User: A phenylalanine stands out among the alanines and glutamines of a mostly helical site on my target, an ABM domain-containing protein. I have a 90-residue minibinder for it.

Target: MSAEASKGEVVVVTRFKVDPANIEELKAKHDSLVSALRPVASGPREAELGRVDDQTWAVVWRWDTAEQLRTAQQNAQSIPEVAAAFALISDVSGEAVEVAQRV

Starting binder: SEEEVEAIVEKVMDFLKPYADVFDDYDDYRRMLRNQVQLARSQGLDLEESVRKVLRGMERMLLREISEEPDPEKAREKARRVREVFEEIL

Co-folded model of the target and the binder:
Amino acid sequence: MSAEASKGEVVVVTRFKVDPANIEELKAKHDSLVSALRPVASGPREAELGRVDDQTWAVVWRWDTAEQLRTAQQNAQSIPEVAAAFALISDVSGEAVEVAQRV
Amino acid sequence: SEEEVEAIVEKVMDFLKPYADVFDDYDDYRRMLRNQVQLARSQGLDLEESVRKVLRGMERMLLREISEEPDPEKAREKARRVREVFEEIL
């Protein structure tokens, strides 16, 4: 593994509840918020929305650097598209995972 | 704590309640605030600063919606009112 590939990379996992009837709207809002965030924070590099169970879903966002993540944390809350997505969900929690190895 | 998040949300939304007519859906804004503050707490971010940023986002969302008002004088007055509300709380 190269030190550059593992240095500063962060994966943020955000879990939440969402009404199954709103999943298609959630997908559209997730797409919109990632598109709005990228010019501001230079990321996420990759953004995935996935299902944990019938009511629990998660997004997995990959950031090239912790600095880009910090920029997003400082600016995302004031972006309307981000707020719109948060209107659809509940019981939100998240964690940042520093990447130590990628195989 | 979750009690702290709820207290913050209730305080902010109680302040905004008399101005509910400027919101398209007041409950959506409550949910937006709660979720973003809850996430900020789980990430170890400062809650007071997070609240201020979320309020800025709400203001920007409202101003963008108002800019689509076909009567420019009504849009201008609504925008001024929105800015006054958020200036008071921020």

Advisor: That is target Phe86, which binder Asn35, Gln36 and Leu39 lie against. Every structure and outcome here is a computed estimate, not a measurement. Each variant carries replacements in the binder and is compared with the reference, the best design so far.

User: If Gln36 to Leu, against target Phe86, is the only difference, does binding stay the same?

Advisor: No, it is predicted to decrease. The variant has no reliable pose, so its contacts cannot say why.

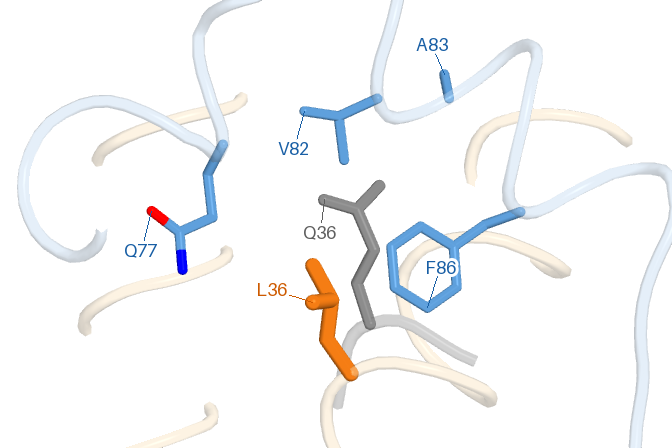
Gln36 to Leu, with the old side chain gray, the new one orange, and target Gln77, Val82, Ala83 and Phe86 blue. Here and below, any dashes link polar atoms that lie close in one sampled model; some don't hold up in repeat predictions, and the text doesn't count them.

User: Loop residue Leu45 rests on target Gln73. How would you describe the impact of Leu45 to Phe?

Advisor: Negative, most likely. The predicted placement is too uncertain to interpret.

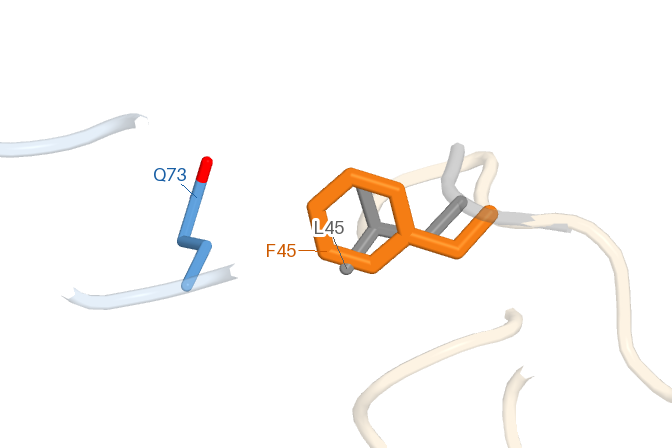
Leu45 to Phe beside target Gln73.

User: What is the effect of Gln38 to Arg with Met61 to Gln? Gln38 grazes target Asp91 and Val92, while Met61 covers target Pro80 and Ala83.

Advisor: Strongly negative in the prediction, with no dependable pose. Losing a nonpolar contact may hurt, but the replacements cannot be judged separately.

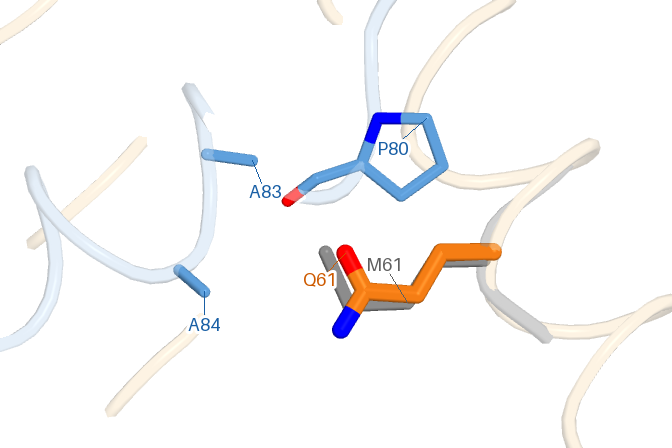
Met61 to Gln, overlaid on the earlier design's pose, with target Pro80, Ala83 and Ala84.

User: Does binding hold with Met61 to Phe plus Asp28 to Asn, at a position that brushes target Ala87?

Advisor: No, it is expected to fall. Without a trustworthy structure, the cause stays open.

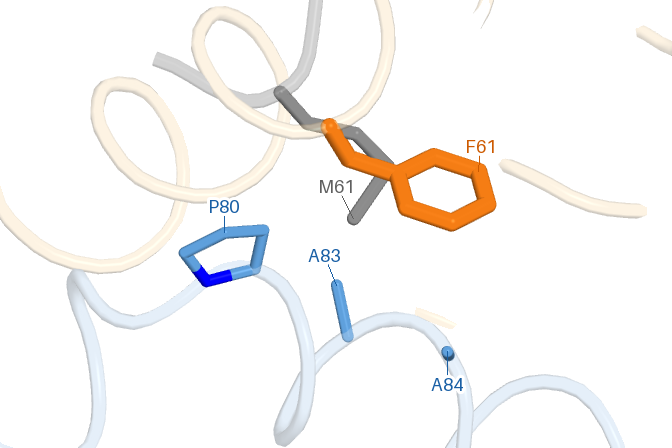
Met61 to Phe near target Pro80, Ala83 and Ala84.

User: Arg31 hydrogen-bonds to the backbone of target Ala87. How would you rate Arg31 to Trp?

Advisor: Unfavorable, by the prediction. The pose is unresolved, though a rigid ring may be unable to reproduce flexible arginine's bond.

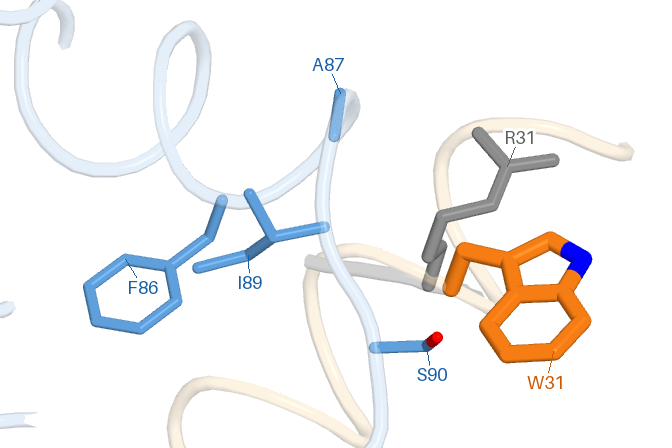
Arg31 to Trp with target Phe86, Ala87, Ile89 and Ser90.

User: Val54 sits against target Gln77. What is the effect of Val54 to Ile?

Advisor: Positive, as computed, and this becomes the reference. Ile54 only skims Gln77, so direct contact does not explain the gain. Its extra carbon might improve packing among the binder's helices.

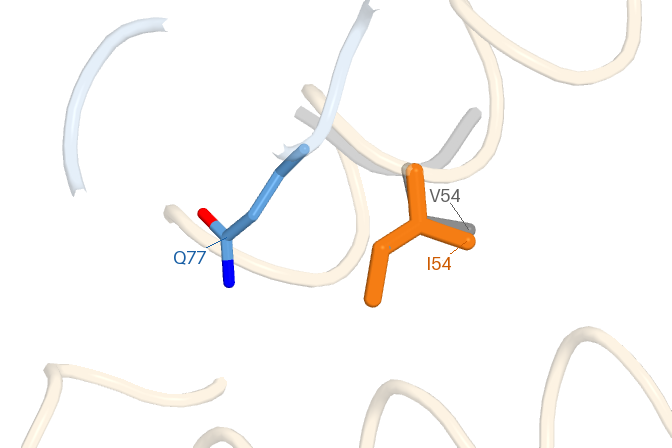
Val54 to Ile beside target Gln77.

User: Is binding unchanged by Arg31 to Glu with Leu45 to Val, which replace the partners of target Ala87 and Gln73?

Advisor: No, predicted binding drops sharply, and no clear pose emerges. Glutamate cannot donate arginine's hydrogen bond and valine has less reach than leucine, so either could contribute.

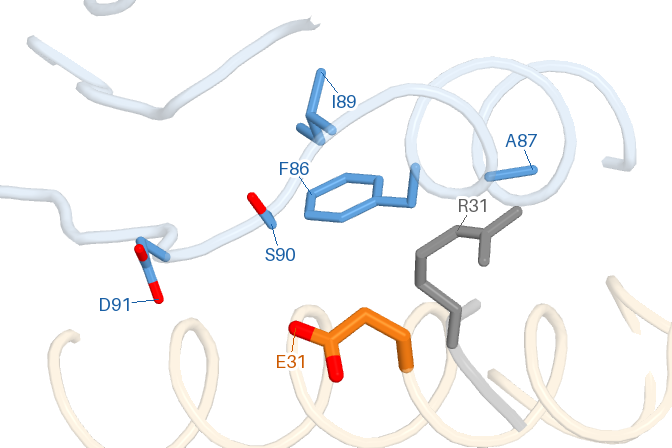
Arg31 to Glu with target Phe86, Ala87, Ile89, Ser90 and Asp91.

User: What impact do you expect from Arg31 to Tyr with Glu49 to Gln? Unlike Arg31, Glu49 has no lasting target contact.

Advisor: Negative, most likely. Neither new residue holds the target in the model. The lost bond to target Ala87 is a plausible cause, though this pair does not isolate it.

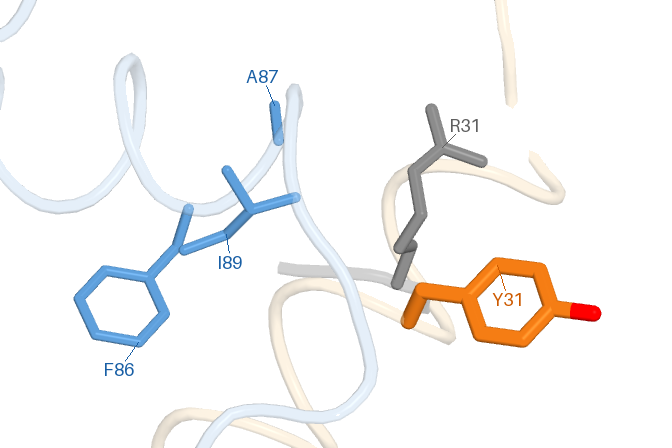
Arg31 to Tyr near target Phe86, Ala87 and Ile89.

User: Gln36 still lies on target Phe86. What is the effect of Gln36 to Leu in the present reference?

Advisor: Positive, by the prediction, so Leu36 is carried forward. It meets target Val82 as well as Phe86, a nonpolar patch that probably suits leucine. The same replacement fares worse without Ile54, so its value depends on the surrounding binder.

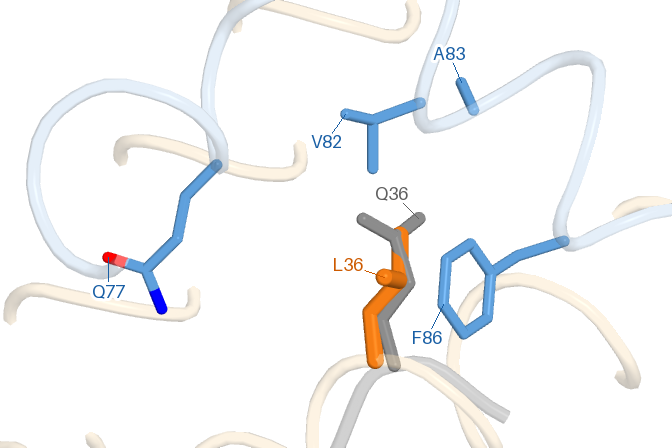
Gln36 to Leu among target Gln77, Val82, Ala83 and Phe86.

User: Met32 touches target Ala83, Phe86 and Ala87. With Met32 to Ala alone, does binding remain the same?

Advisor: Yes, predicted binding is about equal, and the reference stays. Alanine reaches the same residues, suggesting that methionine's length is dispensable, although binder Arg31 leaves target Ser90.

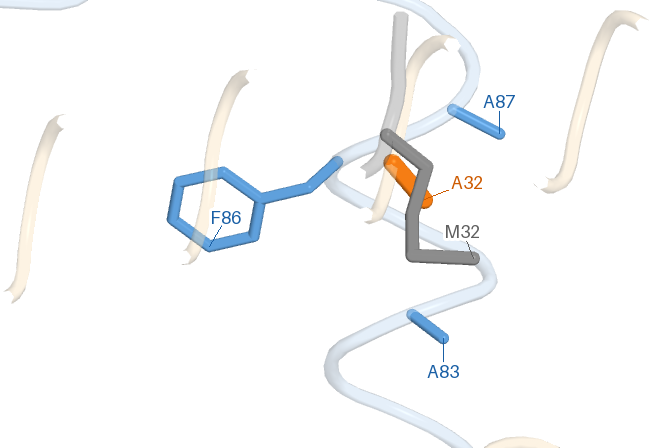
Met32 to Ala facing target Ala83, Phe86 and Ala87.

User: How would you describe Val12 to Tyr with Gln43 to Leu? Binder Val12 is off the interface, while Gln43 touches target Gln73 and makes a backbone hydrogen bond to target Arg70.

Advisor: Probably harmful, as modelled. Tyr12 makes no stable target contact, and Leu43 lies on target Gly94 and Glu95 instead. Binder Leu39 and Ser42 gain contacts along target Val92 to Gly94, but Met32 loses target Phe86 and Arg31 loses target Ser90. That may be a poor trade, with neither replacement clearly responsible.

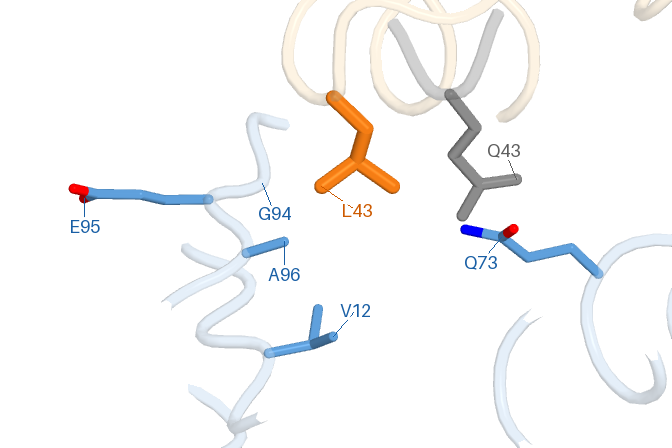
Gln43 to Leu with target Val12, Gln73, Gly94, Glu95 and Ala96.

User: What is the effect of combining Met32 to Ala, over target Ala83, Phe86 and Ala87, with Leu45 to Phe, on target Gln73?

Advisor: Positive in the prediction, and both enter the reference. Phe45 spans target Gln73 and Gln74, Ala32 keeps Ala83 and Ala87, and binder Leu36 gains Ala83. Binder Arg31, Asn35 and Lys53 lose links to target Ser90, Val92 and the Gln74 backbone, respectively. Since Ala32 alone is neutral, the broad ring probably supplies the gain, despite faring worse in the starting binder.

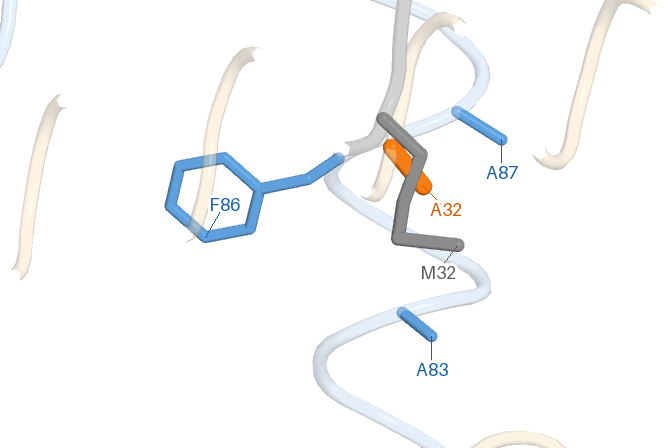
Met32 to Ala beside target Ala83, Phe86 and Ala87.

User: Does binding stay level with Asp28 to Ala and Arg60 to Glu? Asp28 grazes target Ala87, while Arg60 hydrogen-bonds to target Ser78 and leans on target Pro80.

Advisor: No, it is predicted to increase, and both are kept. Ala28 still grazes Ala87, and Glu60 retains Pro80 without the Ser78 bonds. The contacts do not explain the gain, and either replacement could be behind it.

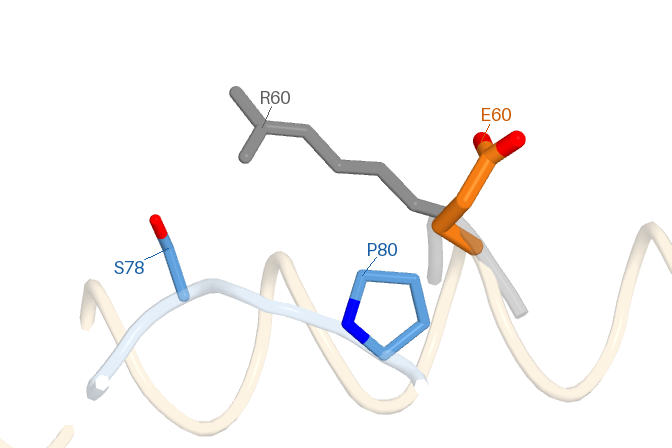
Arg60 to Glu near target Ser78 and Pro80.

User: Phe45 now covers target Arg70, Gln73 and Gln74. How would you judge Phe45 to Ile?

Advisor: Very negative, according to the prediction. Ile45 scarcely reaches Gln73. Binder Ala32 gains target Phe86 and Lys53 regains its bond to Gln74, but these do not compensate. A flat ring probably covers those long polar side chains better than a compact, branched group does.

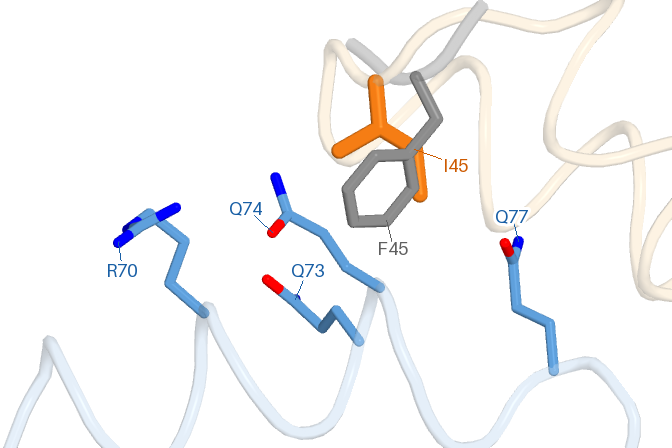
Phe45 to Ile with target Arg70, Gln73, Gln74 and Gln77.

User: What is the effect of Tyr29 to Phe with Ile89 to Leu? Neither binder residue consistently touches the target.

Advisor: Positive, as computed, making this the reference. Both stay off the interface, and binder Leu36 loses target Val82, so contacts offer no explanation. Better packing within the binder is one possibility.

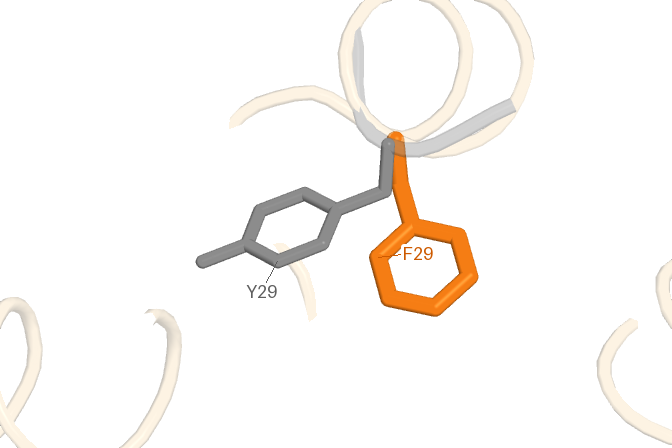
Tyr29 to Phe, with no target residue close enough to draw.

User: Arg31 bonds to the target's Ala87 backbone and rests on the target's Ile89. Does Arg31 to Ile alone leave binding the same?

Advisor: No, modelled binding decreases. Ile31 touches Ala87, but its side chain cannot hydrogen-bond, which likely accounts for the decline. Binder Arg64 also slips off target Pro80.

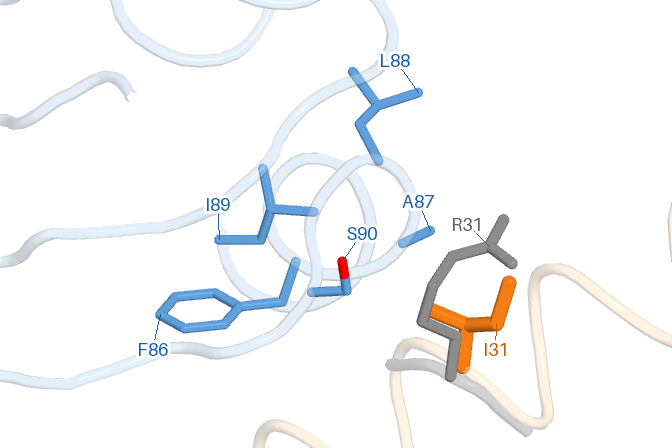
Arg31 to Ile with target Phe86, Ala87, Leu88, Ile89 and Ser90.

User: How would you describe Val5 to Ala, away from the interface, with Ala28 to Pro, at the edge of target Ala87?

Advisor: Negligible, most likely, so neither is kept. In the model, Ala5 stays clear of the target, Pro28 only brushes Ala87, and binder Leu36 regains target Val82. Proline often disrupts helices but seems tolerated in this pair.

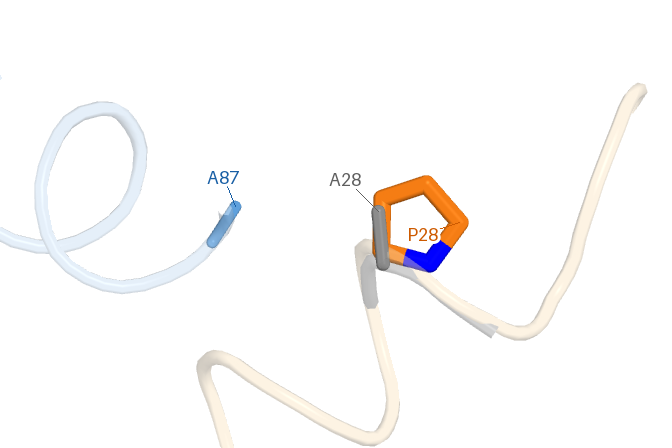
Ala28 to Pro beside target Ala87.

User: Ala32 sits on target Ala87. What does Ala32 to Val do to binding?

Advisor: Negative is the prediction. Val32 touches target Ala83, Phe86 and Ala87, but binder Asn35 loses its hydrogen bond and packing with Phe86, and Arg31 loses target Ile89. Since the larger methionine is tolerated earlier, valine's branching near the backbone is a likelier problem than its size.

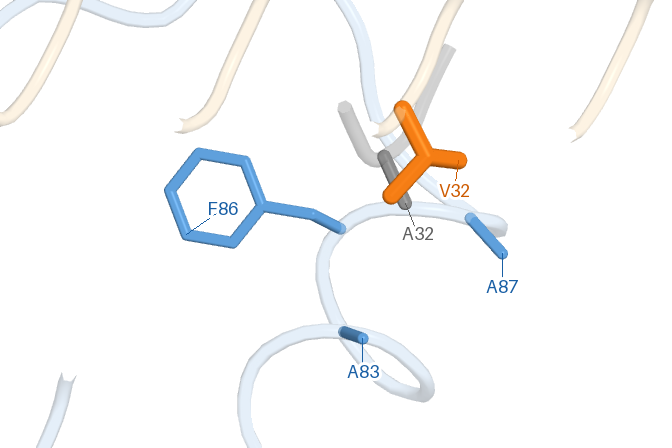
Ala32 to Val facing target Ala83, Phe86 and Ala87.

User: Does binding remain the same with Met61 to Glu and Arg64 to Asn? Met61 covers target Pro80, Ala83 and Ala84, while Arg64 touches Pro80 and forms a salt bridge with target Glu81.

Advisor: Yes, it is predicted to stay about level, and the reference stands. Glu61 keeps Pro80 and Ala84, while Asn64 skims Pro80 with no salt bridge. New contacts from binder Leu36 to target Val82 and binder Met58 to target Ala83 may offset the losses.

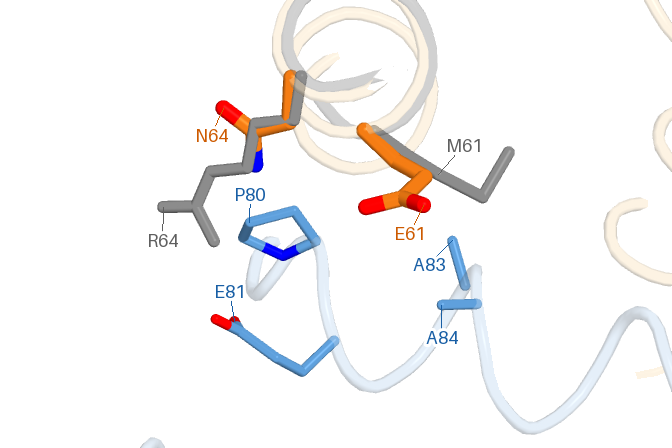
Met61 to Glu and Arg64 to Asn with target Pro80, Glu81, Ala83 and Ala84.

User: Which design comes out best overall?

Advisor: The one carrying Asp28 to Ala, Tyr29 to Phe, Met32 to Ala, Gln36 to Leu, Leu45 to Phe, Val54 to Ile, Arg60 to Glu and Ile89 to Leu. It is predicted to bind far better than the start, with a confidently modelled interface.

Its sequence: SEEEVEAIVEKVMDFLKPYADVFDDYDAFRRALRNLVQLARSQGFDLEESVRKILRGMEEMLLREISEEPDPEKAREKARRVREVFEELL

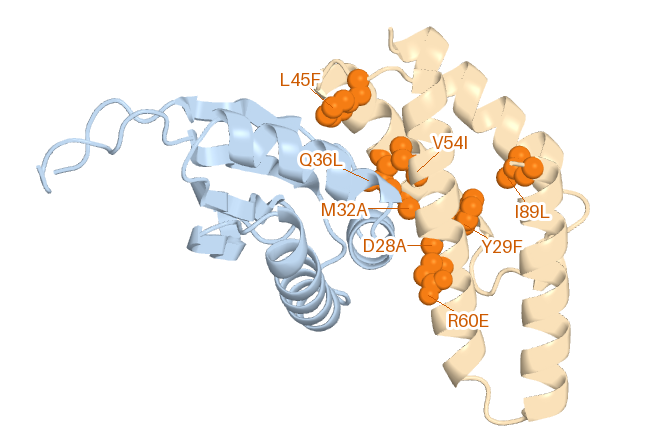
The whole final complex, with the target pale blue, the binder pale orange and the side chains that differ from the start as orange spheres.

User: What does this target want from a binder?

Advisor: The predictions favor nonpolar cover for target Ala83, Phe86 and Ala87, supplied by binder Ala32, Leu36 and Leu39. Beside that patch, they favor hydrogen-bond donors for the target's backbone: Arg31 for target Ala87, and Asn35, which is never varied, for target Phe86 and Ile89. They also favor an aromatic ring at binder position 45 across target Arg70, Gln73 and Gln74. Leu36 and Phe45 help only in backgrounds that include Ile54, so a rejected replacement can merit another try.

Binder Glu60, Met61 and Arg64 surround target Pro80, where the demands are less clear. Paired replacements involving Met61 range from neutral to far worse, and the salt bridge to target Glu81 appears dispensable.

The predictions argue against replacing Arg31, and against valine at 32 or isoleucine at 45. They also caution against adding contacts at the cost of those around target Phe86.